The target is a type II toxin-antitoxin system PemK/MazF family toxin from a Campylobacteraceae bacterium.

Target sequence: MKRIEQGDIYLVNFGRKYNSEIGKIRPAVIVQHDMLNRTLPHVRYKGVLVVPLTTDDVITEYKITVSKRENLHKDSFIIANWICTIDYTHILFEKGRLTKLRAQEIEELKKRICALM

Starting nanobody, numbered sequentially along the chain: QVQLVESGGGPVEAGGSLRLSCAASGRTSSIEEMAWFRQAPGKEREFLSVLNFAVPWTSIADSVKGRFTMSRDPAKITVYLQMNGLKPEDTAVYYCAAGREANYSDEPRPDEFDDWGQGTQVTVSS

Here is the predicted structure of the unmutated complex.
């Protein structure tokens, strides 16, 4: 089983697009705590909490900018209010990790997610 | 608006190679993906390959896997199709297409692309 860590960005299969829902495959950041990531091999239901990214720069205050780096070839934006759970098997590991958020970016993302509640 | 110009087509002998180019101009910052299609007389447009500019997503049709390779220029919005081991059944007009939304599909359909080039003829003689 491939290890994942908080802040990793992978391509993720989100399934069918309906109306305002996220499309089929998009880059997404793993947001859950690494304690949860370490338990994945030992649990029956392998849900992973993620937040998708977009290159569309029209979103307002819930947007976090991730400058291009590593295998993220365009400046991208995290859509904090589209947080969701996907099955571990929907992560496209064969395409490799795109990049990883810096610790400061992870902390800012946590603040934005908490502000939605 | 985006304009796409294909080049590099022409006659070639069976077993030979060609390299097609597609240069994009206009509002190229809006392009998320580019693809190659081909259309033989009396047939539907056939998907060949797609490449994404934001992430390293690519797909190539099984019918040409191992013979055709898609690539991009790292400095500009230009894509290439390297075609090796050409056969008479590869004879077609080859089209470049660009999309403003990424599909991330292994076989995107022609109606999922916003802009098209005029095409370049490839003719493979036996």
């Amino acid at each position: 089983m491939k290890r994942i860590e908080q802040g990793d960005i992978y391509l993720v299969n989100f399934g069918r697009k309906y109306n305002s829902e996220i499309g089929k495959i998009r880059p997404a950041v793993i947001v859950q705590h690494d304690m949860l990531n370490r338990t994945l091999p030992h649990v029956r239901y392998k849900g992973v909490l993620v937040v998708p990214l977009t290159t569309d720069d029209v979103i307002t205050e819930y947007k976090i900018t991730v400058s291009k780096r590593e295998n993220l070839h365009k400046d991208s934006f995290i859509i904090a209010n589209w947080i969701c759970t996907i099955d571990y098997t929907h992560i496209l590991f064969e395409k490799g990790r795109l990049t990883k958020l810096r610790a400061q970016e992870i902390e800012e993302l946590k603040k934005r997610i908490c502000a939605l509640m | 608006q985006v304009q796409l110009v294909e080049s590099g087509g022409g006659p070639v002998e069976a077993g030979g190679s060609l390299r097609l180019s597609c240069a994009a101009s206009g509002r190229t910052s809006s392009i998320e993906e580019m693809a190659w299609f081909r259309q033989a007389p009396g047939k539907e447009r056939e998907f060949l390959s797609v490449l994404n500019f934001a992430v390293p997503w690519t797909s190539i049709a099984d019918s040409v896997k191992g013979r055709f390779t898609m690539s991009r220029d790292p400095a500009k919005i230009t894509v290439y199709l390297q075609m090796n081991g050409l056969k008479p059944e590869d004879t077609a007009v080859y089209y470049c297409a660009a999309g403003r939304e990424a599909n991330y599909s292994d076989e995107p359909r022609p109606d999922e692309f916003d802009d098209w080039g005029q095409g370049t003829q490839v003719t493979v003689s036996s």

Every structure and outcome here comes from computational prediction, and none was measured.

The first step is V55->P/W57->Y, in the binder's CDR2. V55 rests against the target's L11 and L98, and W57 against its L11 and K95. Predicted affinity decreases, and the starting design remains the template. The variant has no reliable pose. Proline may distort the loop and tyrosine offers less nonpolar surface than tryptophan, but this step cannot separate the effects.

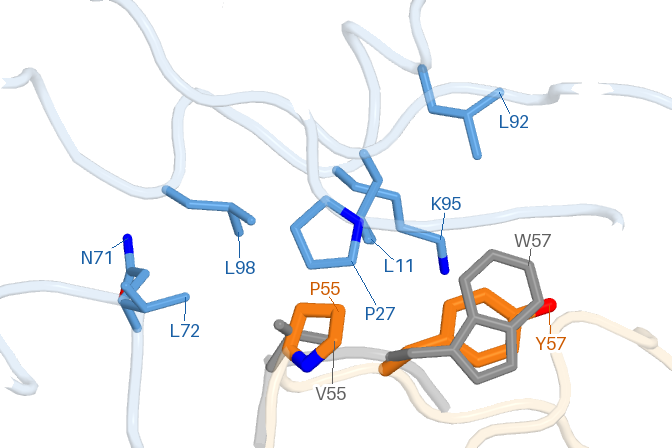
V55->P/W57->Y overlaid on the template's pose near the target's L11, K95 and L98, with old side chains in gray, new ones in orange and target residues in blue. In every panel, a dashed line is a polar contact in that particular model; the text goes by what most predictions agree on, which may be fewer bonds.

In CDR3, Y104->D replaces a ring that lies against the target's strand residues L11 and I25. The substitution is expected to hurt, and is dropped. Its pose is uncertain, but a charged carboxylate is probably a poor neighbor for these aliphatic side chains.

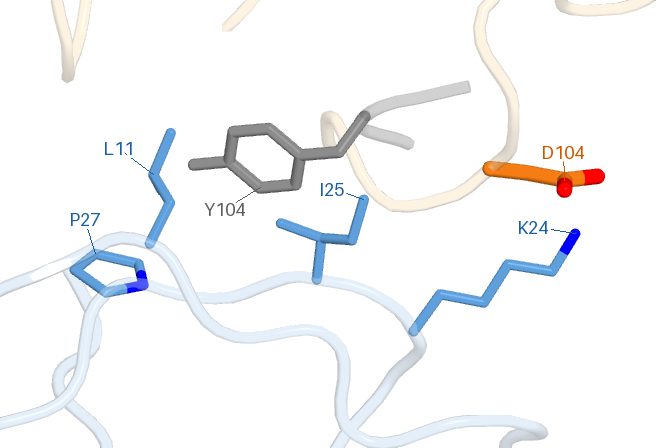
Y104->D overlaid on the template's pose, beside the target's L11, I25 and P27.

W57->Y is next made alone, exchanging the indole that meets the target's L11 and K95. Predicted affinity is essentially unchanged, so the template stays. No dependable placement emerges, but a smaller aromatic seems tolerable, which casts suspicion on the proline in the earlier pair.

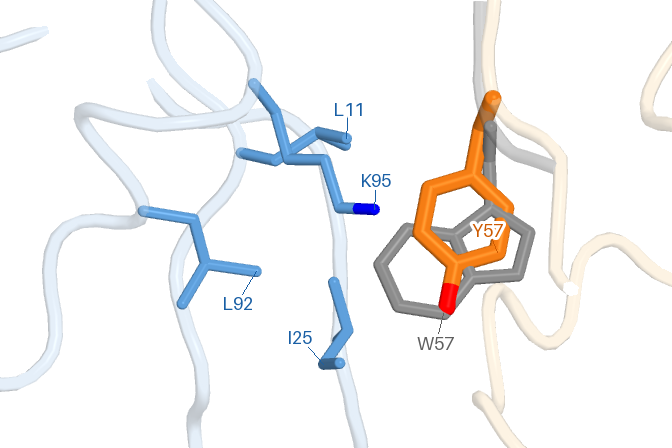
W57->Y among the target's L11, I25, L92 and K95.

V55->I/P56->Y alters adjacent CDR2 residues: the valine touching the target's L11 and L98, and the proline touching its loop residues N71 and H73. The pair is computed to be unfavorable and is set aside. The model cannot place it with confidence. Losing proline's rigidity could matter, as could the added bulk, and neither substitution can be singled out.

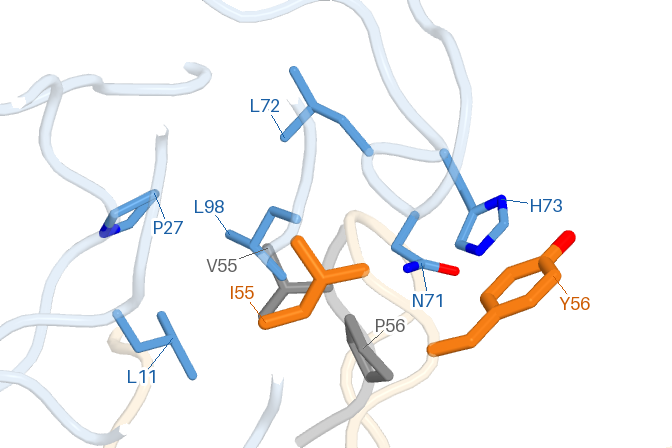
V55->I/P56->Y with the target's L11, N71, H73 and L98.

A54->E falls where CDR2 makes a backbone-to-backbone hydrogen bond with the target's H73 and leans on its K74. Predicted affinity drops, and alanine is retained. A nearby lysine might seem to invite an acid, yet no trustworthy pose results. Stripping water from a carboxylate so close to paired backbones may cost more than the attraction repays.

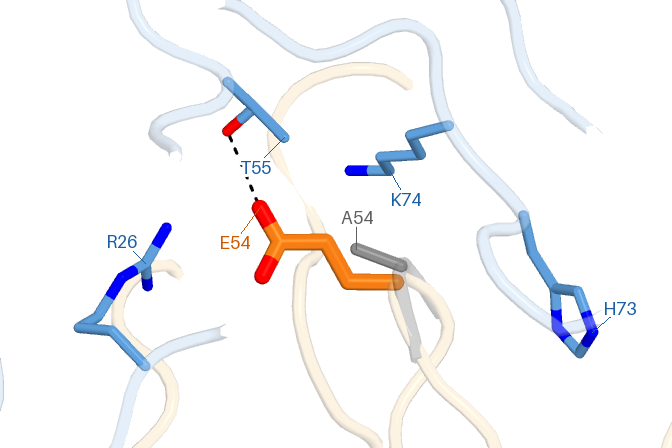
A54->E near the target's R26, H73 and K74.

A54->Q puts an amide on the same alanine position, beside the target's H73 and K74. It is expected neither to help nor to hurt, and is not adopted. This pose is also uncertain. Since glutamine is about as large as glutamate, the previous penalty more likely reflects charge than size.

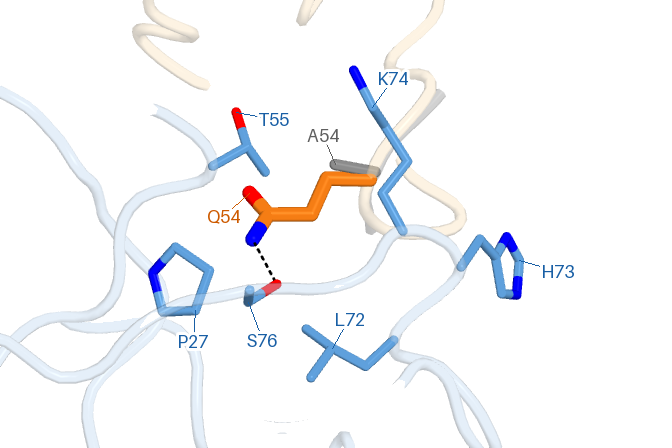
A54->Q near the target's T55, H73 and K74.

In CDR1, S29->Y enlarges a serine that only grazes the target's K74. The computed effect is neutral, and the template stands. Without a firm pose, there is no evidence that the ring finds a partner.

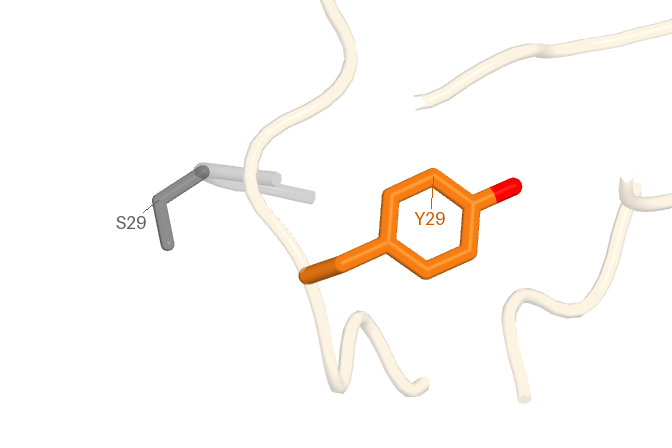
S29->Y overlaid on the template's pose, with no target residue close enough to show.

S29->D gives that serine, at the fringe of the target's K74, a negative charge instead. Predicted affinity holds level, and serine stays. The placement is again unresolved, but indifference to both a ring and an acid suggests that this side chain mostly faces solvent.

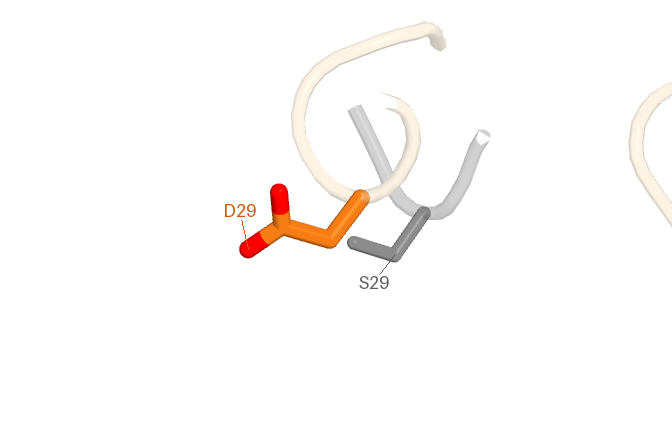
S29->D, with no target residue near enough to be drawn.

Y104->V trades the ring on the target's L11 and I25 for a short, branched side chain. Predicted affinity barely moves, leaving the template as it is. The backbone of V104 now hydrogen-bonds to that of the target's I25, while the binder's V55 loses touch with L98. The new bond may make up for the lost packing, so the ring appears dispensable.

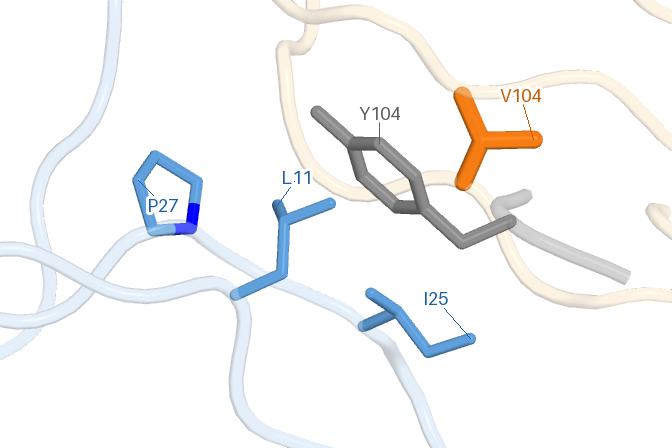
Y104->V beside the target's L11, I25 and P27.

V55->P is now made by itself, removing the valine that sits on the target's L11 and L98. It is computed to be unfavorable and is discarded. No convincing pose is found. Consecutive prolines at 55 and 56 may force an unsuitable loop shape, and this substitution could account for the first step's result.

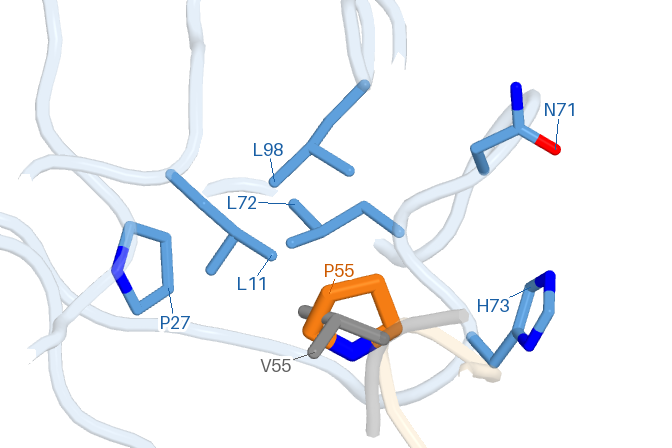
V55->P overlaid on the template's pose, near the target's L11, P27 and L98.

V55->F/Y104->A changes residues on either loop that share the target's L11, with V55 also touching L98 and Y104 also touching I25. Predicted affinity increases, and this variant becomes the template. F55 settles on the target's L11 and P27, and A104 pairs its backbone with I25. Elsewhere, the binder's E32 forms a salt bridge with the target's K74, its E112 forms one with K24, and its N103 packs against K24. Plausibly the new ring covers the nonpolar patch while alanine lets CDR3 approach the strand, though the credit belongs to the pair.

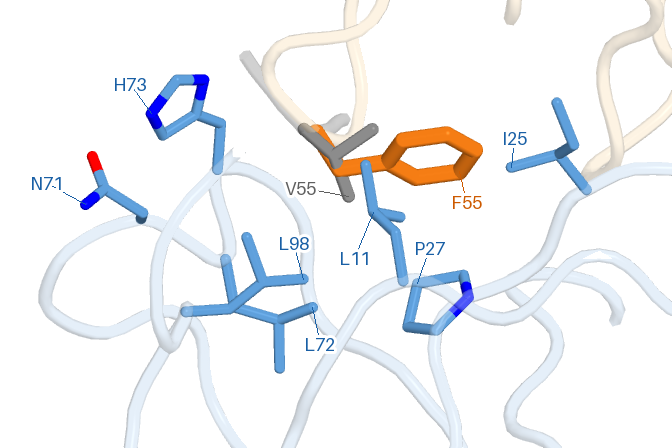
V55->F with the target's L11, I25, P27 and L98.

A104->K lengthens the residue whose backbone bonds to the target's I25. This is expected to hurt, so alanine is kept. The bond disappears, and K104 merely brushes the target's R16, K17, S20, G23 and K24. The binder also loses the contacts of N103 and E112 with K24, and a hydrogen bond between S29 and K74 that involves the backbone. A long cation is probably ill suited to both the nonpolar strand surface and its basic surroundings.

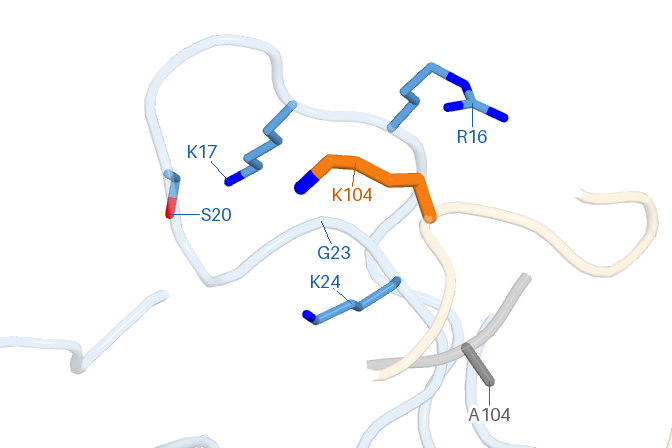
A104->K with the template overlaid on the new pose, near the target's R16, K17 and K24.

F55->D puts an acid in place of the ring lying on the target's L11 and P27. Predicted affinity decreases sharply, and the template is unchanged. The variant cannot be placed reliably. It likely gives up hydrophobic contact while bringing a charge against a surface unable to solvate it.

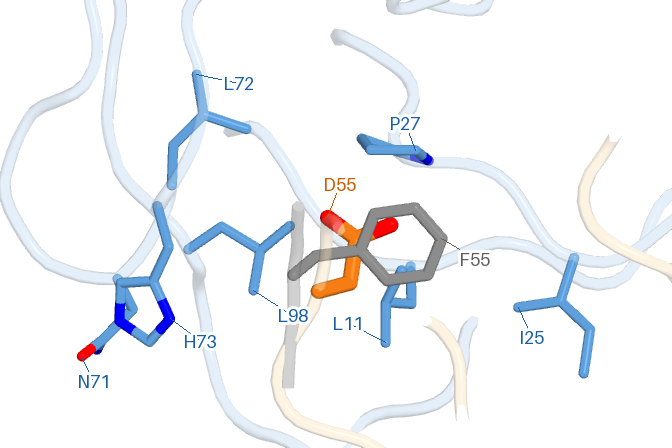
F55->D among the target's L11, I25, P27 and L98.

In CDR3, N103->Y replaces an asparagine that hydrogen-bonds to the backbone of the target's G23 and touches its K24 and R26. The substitution is computed to be strongly favorable and is carried forward. Y103 gives up that bond but keeps K24 and R26 and reaches K17. The binder's S29 loses its bond to K74, and E32 its packing on the target's T55. The gain probably arises because an aromatic face suits basic side chains, offering surface for their methylene groups and possible cation-pi interactions.

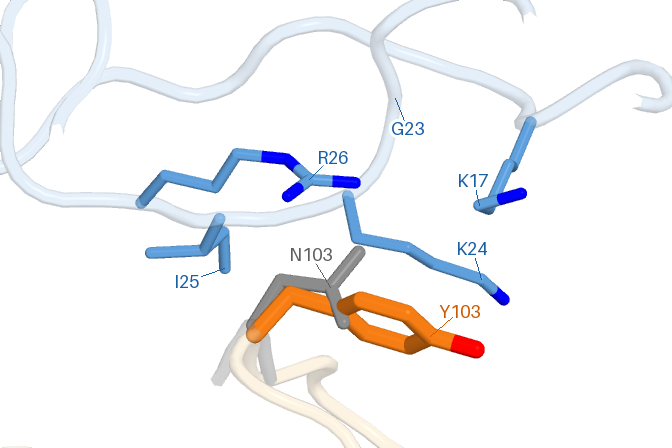
N103->Y among the target's K17, G23, K24 and R26.

D106->Y changes a CDR3 residue with no consistent target contact. Predicted affinity rises, and the substitution joins the template. Y106 lies against the target's I25, and the binder's A104 now packs there too. The ring appears to extend the hydrophobic cover around the backbone pairing.

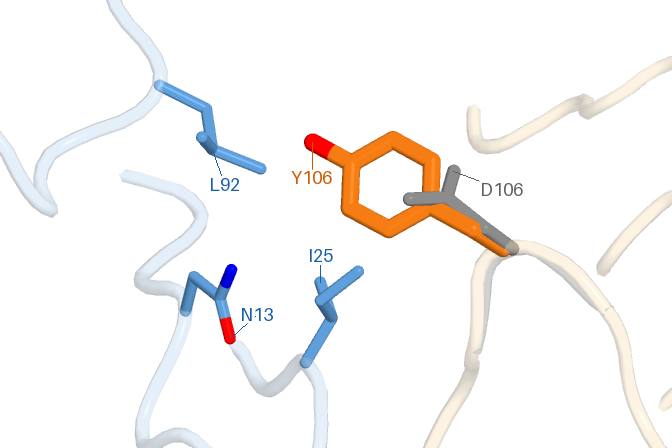
D106->Y near the target's N13, I25 and L92.

The best design overall carries V55->F/N103->Y/Y104->A/D106->Y. Its predicted affinity is far above that of the start, and its interface is modelled with confidence.

Final sequence: QVQLVESGGGPVEAGGSLRLSCAASGRTSSIEEMAWFRQAPGKEREFLSVLNFAFPWTSIADSVKGRFTMSRDPAKITVYLQMNGLKPEDTAVYYCAAGREAYASYEPRPDEFDDWGQGTQVTVSS

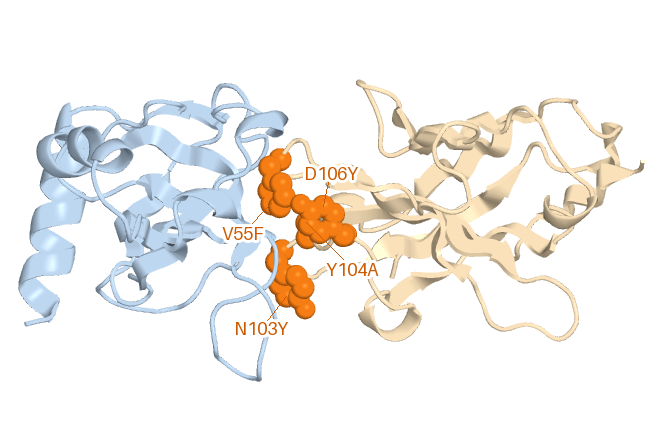
The whole final complex, with the target in pale blue, the binder in pale orange and the side chains that differ from the start as orange spheres.

The predictions favor a binder that covers the target's nonpolar L11, I25 and P27 and meets the neighboring basic residues with an aromatic ring. That means phenylalanine at binder position 55, on L11 and P27, together with a small uncharged residue at 104 whose backbone pairs with I25. Tyrosine is favored at 106, against I25, and especially at 103, against K17, K24 and R26.

Retained binder residues complete the modelled interface. A54 pairs its backbone with the target's H73, P56 rests on N71 and L98, and W57 lies on I25, L92 and K95, although tyrosine was tolerated at 57 in the starting design. In CDR1, I31 hydrogen-bonds to the target's K74, and E32 supplies a salt bridge to K74 and a hydrogen bond to T55. Neither substitution at binder position 29 offers a predicted gain.

The predictions argue against proline at binder position 55, acids at 54, 55 or 104, and lysine at 104. Despite the many basic residues at this site, added negative charge is never computed to help in these steps.